Interviewer: The target is a helix-turn-helix transcriptional regulator from Acetobacteraceae: MNSEWVYKELGQKIRERRNDLGLTQLELAQKIGLARGSVANIEAGRQSVLLHQFLTLCSVLDLDPCLALPSPNLESEEQIEMPENVRNAVQKLKKISGKIGSEKS

The starting antibody Fv, numbered sequentially along each chain, is: VH: QVQLVQSGAEVKKPGSSVKVSCKASGGTSSSINDEISWVRQAPGQGLEWMGGILVIFGIANYAQKFQGRVTITADESTSTAYMELSSLRSEDTAVYYCARSRAGGPFEVWGQGTTVTVSS VL: DIQMTQSPSSVSTSVGDRVTITCRASQDVSRFLAWYQQKPGKAPKLLIYDASNLQSGVPSRFSGSGSGTDFTLTISTLQPEDFATYYCQQYITPPYTFGGGTKVDIK

Backbone model:
């Protein structure tokens, strides 16, 4: 499994959530301190994100990080091929998600 | 309704530090979208944003004017945010407010303010 | 940093008057503009968000308009409790800067 599919799926979820909130790419970029072109590339899966950028994106978009991350087959950890920064984020966010809960009414 | 309750007034000498607390109560638990900002107001002056923190992730952002002198932290387990301002000068005499928002949103709830007086 | 310029700095007016306050941003802030009311010794209170949306519990005599760089707060029929200082604020990008304030005083 290459990393390209991970960023394409993440980018699609970011785009969907941004549209749900009625934000343009430029507006989102300004809120997270990136250029509009960087948001466009992230949404298209052409550009990776730093961990803190990912967390800031999730906060601004009110997007649960665990739902934002692609859902690999977790039946075997040996089948999981994700960048280390993404893996570390998933582990950290599972702790946080457990404290907050999975759904807000 | 969420309320923000701040620590009490402080009198400080130049060169010292102050740490102001801001406790959220009476509302829902924190969400990933929650941000606490700190805004100060010198006597007879307007409002000045100092910085803010995404409370769940502990990601802080600071106005460049205060970078290096201000530290904003949050303790999610106690629903409390803190602002520490170091190397105090007389021009740091102000009322310090905390305010709650959605990340990057308007300031929906404000604390009562904490007066910090810096004098020799 | 985005500079927010408010005018007038003060206005002397009477109960029942219509009051108009303007705010200009040095850069395009889209709709991400808030208006706050502050009375002496009190914390600011959110009145208007996203340029034109009335915050819950705020009387309908308050309204906001504008987008981009030019914004207006209007009080259609001033009430005694409306004598206060009003601030605009942009929140499109940090630092979230405020206007200099407009003091609305009794004539």

Designer: Every structure and outcome here is a computed prediction, not a laboratory measurement.

Interviewer: Is binding better after heavy-chain S29T and S31R, or not?

Designer: Not better; it is predicted to be about the same. T29 gains a hydrogen bond to the backbone of target E103, while R31 finds no steady partner. Heavy-chain I56 and F57 lose contact with target I96 and L93 respectively, perhaps offsetting that gain. The starting design remains our reference, the best so far.

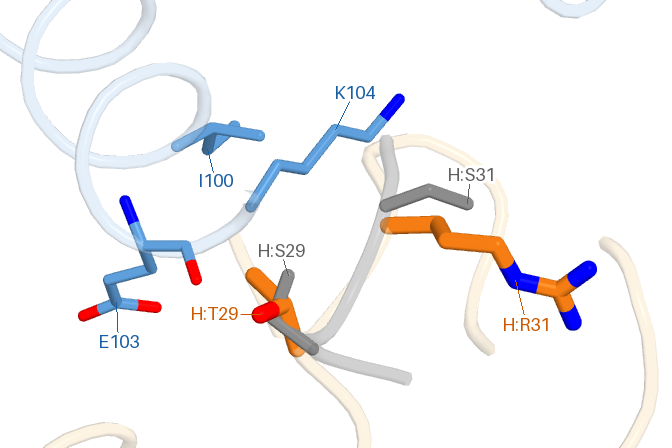
Heavy-chain S29T and S31R near target I100, E103 and K104, with old side chains gray, new ones orange and target residues blue. In every panel, a dashed line is a polar contact in that particular model; only those that persist from model to model count as bonds in the text.

Interviewer: Is the mutant with heavy-chain L54W and light-chain F32L and Y91S a stronger binder?

Designer: No, it is modelled as far weaker. In the reference, L54 rests on target S59, F32 lies against target L23, E27 and K31, and Y91's backbone hydrogen-bonds to that lysine. The mutant cannot be placed reliably, so which disturbance matters is unclear.

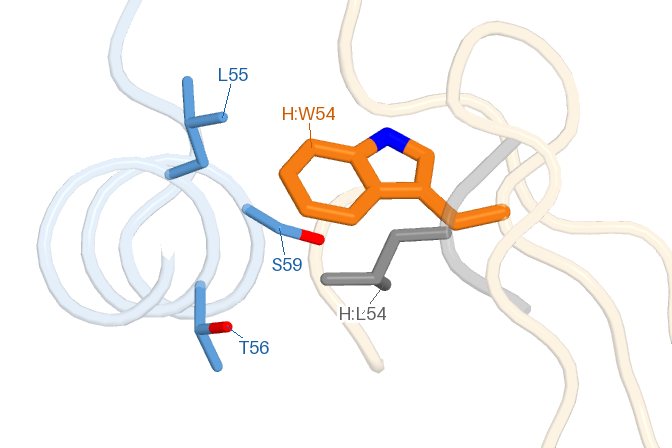
Heavy-chain L54W beside target L55, T56 and S59.

Interviewer: Where does the mutant with heavy-chain A60T, A103P and G105S stand?

Designer: Behind the reference in predicted binding, with an uncertain pose. Of the original residues, only A103 steadily touches the target, at S59 and V60. Adding proline and removing glycine may restrict its loop, CDR-H3.

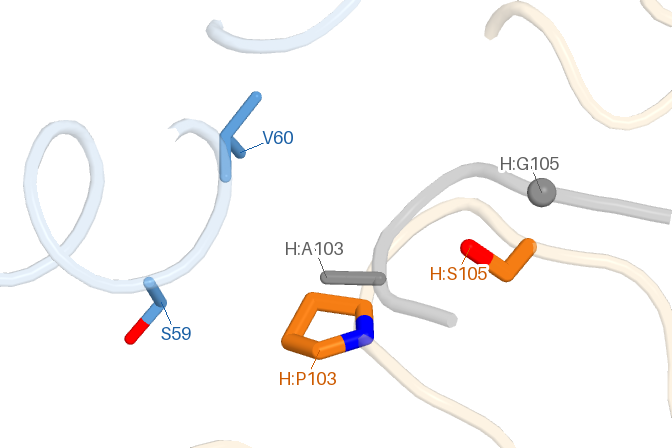
Heavy-chain A103P and G105S near target S59 and V60.

Interviewer: True or false: heavy-chain L54E with light-chain Y91F strengthens binding.

Designer: False; computed binding gets much weaker, and no dependable pose emerges. Glutamate puts a charge where leucine meets target S59, which could be costly to bury, though losing Y91's hydroxyl may also matter.

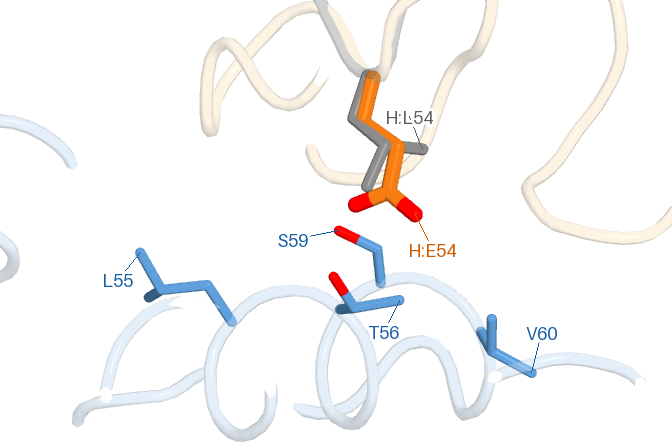
Heavy-chain L54E, overlaid on the reference pose, with target L55, T56, S59 and V60.

Interviewer: How would you classify binding after heavy-chain F57W and light-chain I92V?

Designer: Sharply decreased, in the prediction. F57 sits against a hydrophobic patch of target L55, P65, L93 and I96, while I92 touches target Q30 and shares a backbone hydrogen bond with target K31. Tryptophan may be too bulky, but the new arrangement is too uncertain to tell.

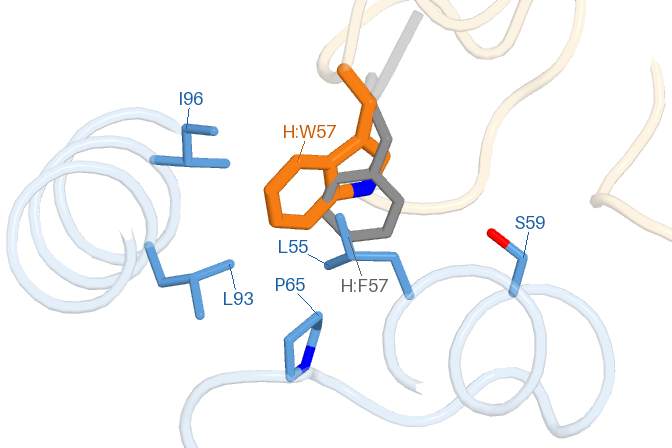
Heavy-chain F57W among target L55, P65, L93 and I96.

Interviewer: Do heavy-chain L54Y, F57W and R102I strengthen the hold on the target?

Designer: No, the expected hold is far weaker, with no trustworthy placement. R102 has no steady contact to lose, so I suspect the two enlarged side chains crowd the surface around target L55 and S59.

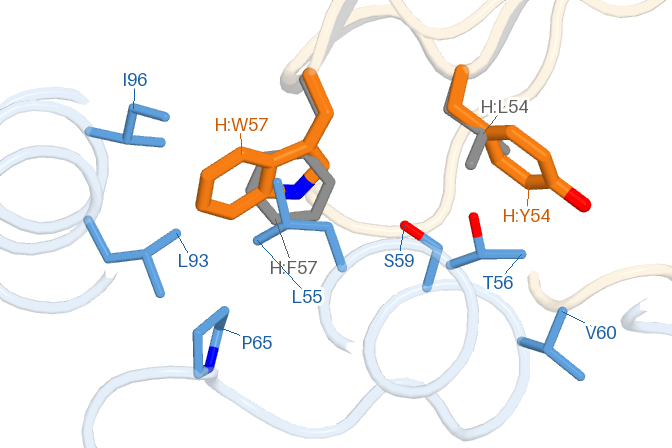
Heavy-chain F57W and L54Y, overlaid on the reference pose, with target L55, S59 and P65.

Interviewer: Is binding better after heavy-chain A103Y and light-chain I92H?

Designer: No, it is predicted to be much worse. Tyrosine may not fit where alanine meets target S59 and V60, and histidine could disturb the contacts with target Q30 and K31. Without a reliable pose, both remain guesses.

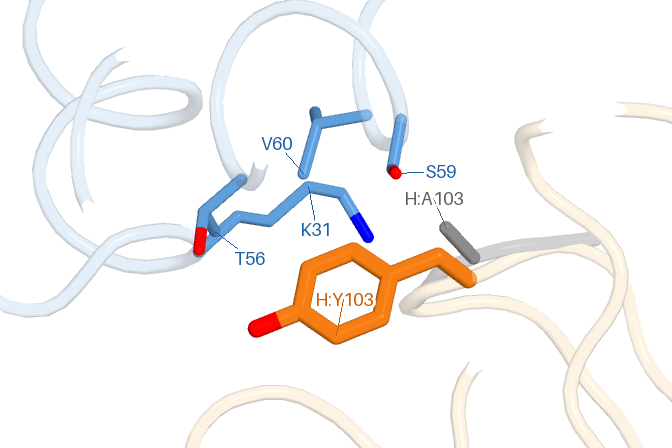
Heavy-chain A103Y near target K31, T56, S59 and V60.

Interviewer: Is the mutant with heavy-chain T28G and N33S a stronger binder?

Designer: Yes, stronger as modelled. Where N33 simply leans on target D62, the smaller serine hydrogen-bonds to it and to the backbone of target S59. That plausibly outweighs lost packing on target L93 and I96. Position 28 has no steady contact either way, though glycine could help indirectly. Both mutations enter the reference.

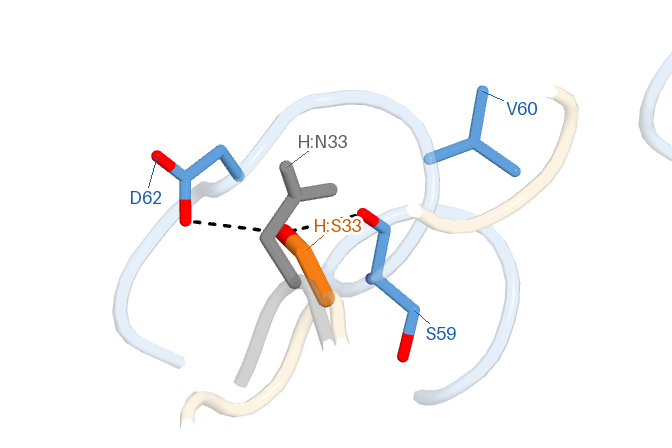
Heavy-chain N33S beside target S59, V60 and D62.

Interviewer: Where do heavy-chain G27Y and S33N with light-chain Y91D leave the design?

Designer: Far behind the reference in computed binding, and without a clear pose. G27 has no steady contact, but S33N removes the hydrogen-bonding serine, and Y91D swaps a ring for a charge near target K31. Either could hurt.

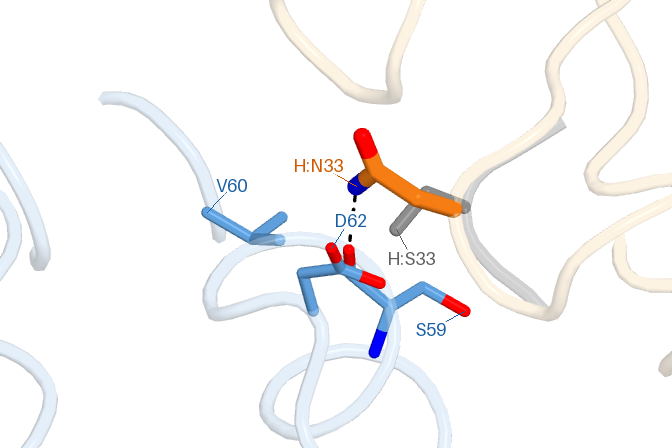
Heavy-chain S33N beside target S59, V60 and D62.

Interviewer: True or false: heavy-chain S29H with light-chain S30K strengthens binding.

Designer: False; predicted binding weakens. Position 29 loses a faint touch on target E103. K30 trades serine's hydrogen bond to target E27 for a salt bridge and reaches target G22. But the pose shifts, and despite gains elsewhere, heavy-chain I32 and L54 lose their contacts with target S59, which may cost more.

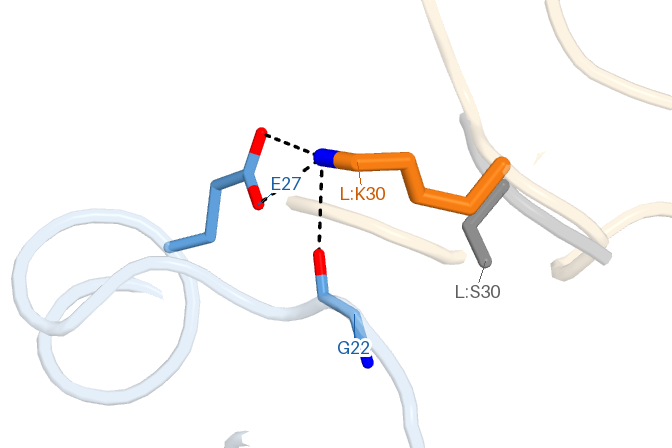
Light-chain S30K with target G22 and E27, the old binder overlaid on the new pose.

Interviewer: Classify binding after heavy-chain I32S and I59T with light-chain Y91D.

Designer: Greatly decreased, as computed, with the pose unresolved. I32 nestles against target L63 and I100, and I59 against target H52 and L55. Smaller polar replacements probably sacrifice that hydrophobic packing, although Y91D could also be responsible.

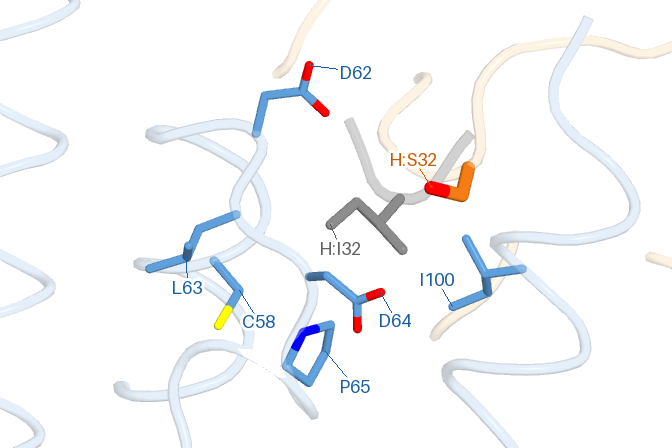
Heavy-chain I32S, overlaid on the reference pose, with target D62, L63 and I100.

Interviewer: Do heavy-chain I32V and I56L with light-chain P94Q strengthen the hold?

Designer: Yes, modelled binding strengthens. V32 keeps the backbone hydrogen bond to target S59 and rests on target D62 instead of L63 and I100. Positions 56 and 94 lose only glancing contacts, while light-chain I92 gains packing on target E27 and K31. No single mutation can claim the credit, and all three carry forward.

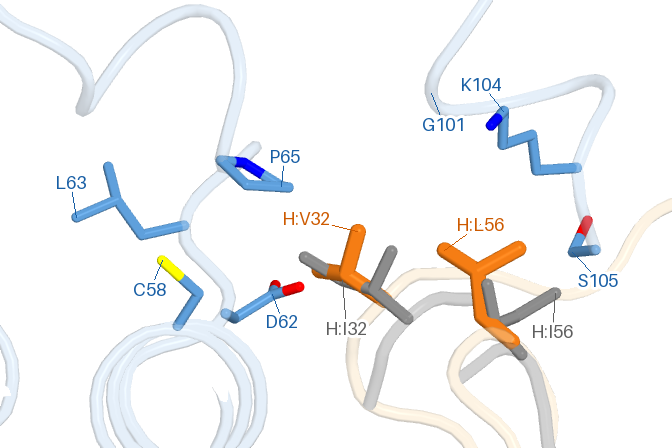
Heavy-chain I32V and I56L near target C58, D62, L63 and P65.

Interviewer: Is binding better after heavy-chain L56I and G104L with light-chain F32W, or not?

Designer: Not. It is predicted to be far worse, with no settled placement. L56 has no steady partner, but G104's backbone and F32's ring both meet target K31. Enlarging both may crowd that lysine.

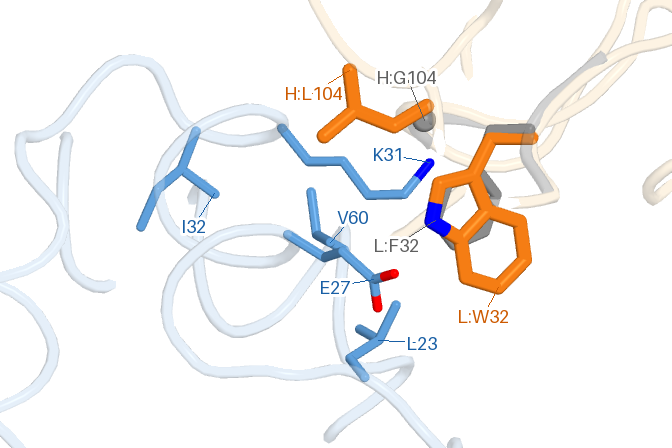
Light-chain F32W and heavy-chain G104L, overlaid on the reference pose, with target L23, E27, K31 and V60.

Interviewer: Do heavy-chain E35A and L54I with light-chain T93P make a stronger binder?

Designer: Yes, stronger in the prediction. Isoleucine branches closer to the backbone than leucine, and I54 covers target T56 as well as S59. Position 35 has no steady contact before or after. P93 gives up threonine's hydrogen bond to the backbone of target Q30, and light-chain I92 lets go of target K31. The broader packing may compensate, though it isn't tested alone. This mutant becomes the reference.

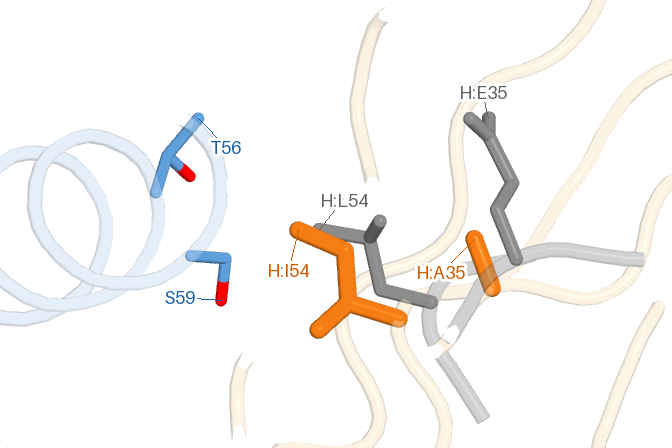
Heavy-chain L54I and E35A with target T56 and S59.

Interviewer: Where does the mutant with heavy-chain S29P, S31G and V55I stand?

Designer: Far behind the reference in expected binding. Position 29 grazes target S105 instead of K104, position 31 stops brushing target D62, and position 55 still lacks a steady contact. Heavy-chain S33 even regains its hydrogen bond to target S59, so the contacts don't explain the drop.

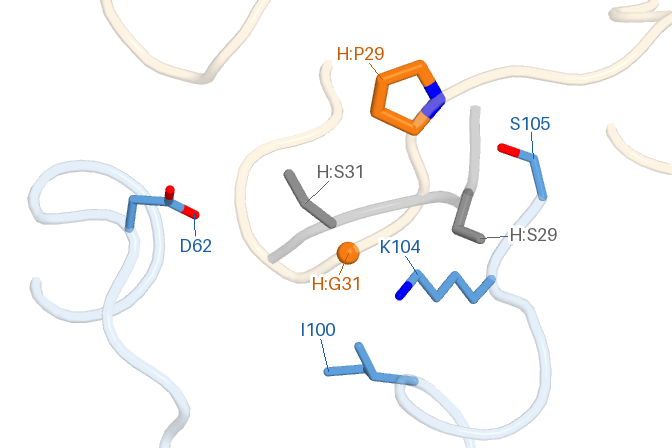
Heavy-chain S29P and S31G near target D62, I100, K104 and S105.

Interviewer: True or false: heavy-chain I54V and I59L with light-chain P93N strengthen binding.

Designer: False; modelled binding is much weaker. V54 loses target T56, L59 loses target H52, and N93, like proline, only skims target Q30. Two hydrogen bonds return elsewhere, which suggests that packing along this target helix matters more.

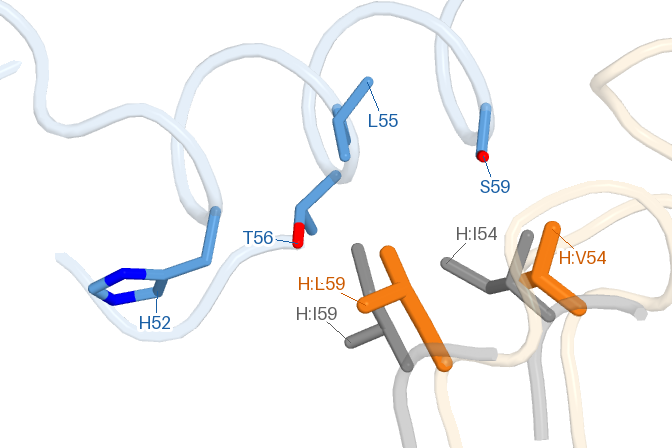
Heavy-chain I59L and I54V with target H52, L55, T56 and S59.

Interviewer: Is binding increased, decreased or unchanged by heavy-chain L56F and G104N?

Designer: Greatly decreased, as computed. Where L56 grazes target I100, F56 lies against target K92, L93 and I96. N104 keeps the backbone bond to target K31, packs against target K31 and V60, and hydrogen-bonds to the latter's backbone. These gains don't explain the result, but the pose shifts, perhaps to accommodate the bulk.

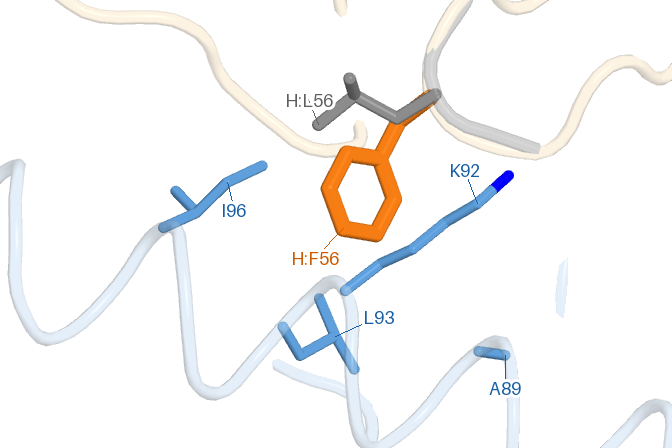
Heavy-chain L56F with target A89, K92, L93 and I96, the old binder overlaid on the new pose.

Interviewer: Do heavy-chain S29P and V55I by themselves strengthen the hold?

Designer: No, predicted binding stays roughly level, and the reference stands. Neither new residue makes a steady contact. The faint touch on target K104 and heavy-chain R102's salt bridge with target D62 disappear at little apparent cost. Since this pair fares far worse with heavy-chain S31G, that glycine looks harmful in this combination, possibly by loosening CDR-H1.

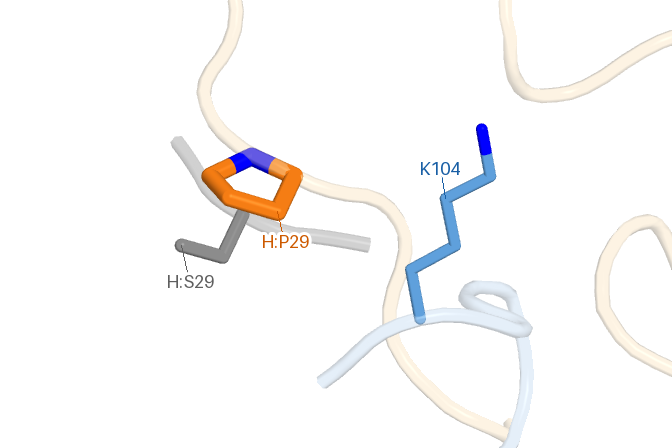
Heavy-chain S29P near target K104.

Interviewer: Which design is best overall?

Designer: The one carrying heavy-chain T28G, I32V, N33S, E35A, L54I and I56L with light-chain T93P and P94Q. It is predicted to bind far better than the start, with moderate confidence in its interface. Its sequence is: VH: QVQLVQSGAEVKKPGSSVKVSCKASGGGSSSVSDAISWVRQAPGQGLEWMGGIIVLFGIANYAQKFQGRVTITADESTSTAYMELSSLRSEDTAVYYCARSRAGGPFEVWGQGTTVTVSS VL: DIQMTQSPSSVSTSVGDRVTITCRASQDVSRFLAWYQQKPGKAPKLLIYDASNLQSGVPSRFSGSGSGTDFTLTISTLQPEDFATYYCQQYIPQPYTFGGGTKVDIK

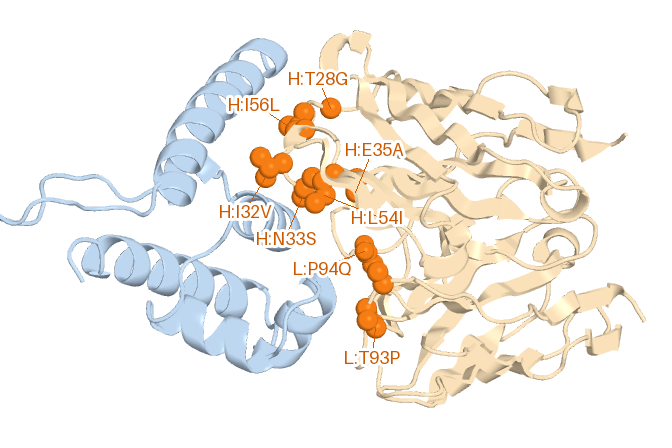
The whole final complex, with the target pale blue, the binder pale orange and side chains that differ from the start as orange spheres.

Interviewer: What does this target want from a binder?

Designer: The predictions favor a close fit around target S59. On the heavy chain, that means isoleucines at 54 and 59 along target H52, L55, T56 and S59, and phenylalanine at 57 against target L55 and P65. Compact heavy-chain V32 and S33 suit target D62, while tiny heavy-chain A103 and G104 suit target S59, V60 and K31. On the light chain, polar S30 and positive R31 engage target E27, with aromatic F32 and aliphatic I92 covering target L23, E27, Q30 and K31.

They disfavor mutants with extra bulk at heavy-chain 57, 103 or 104, an aromatic or acidic residue at heavy-chain 54, glycine at heavy-chain 31, or replacements for light-chain F32 or Y91. Those mutations come in groups, so individual blame is tentative. Added contacts alone are a poor guide, especially when the pose shifts.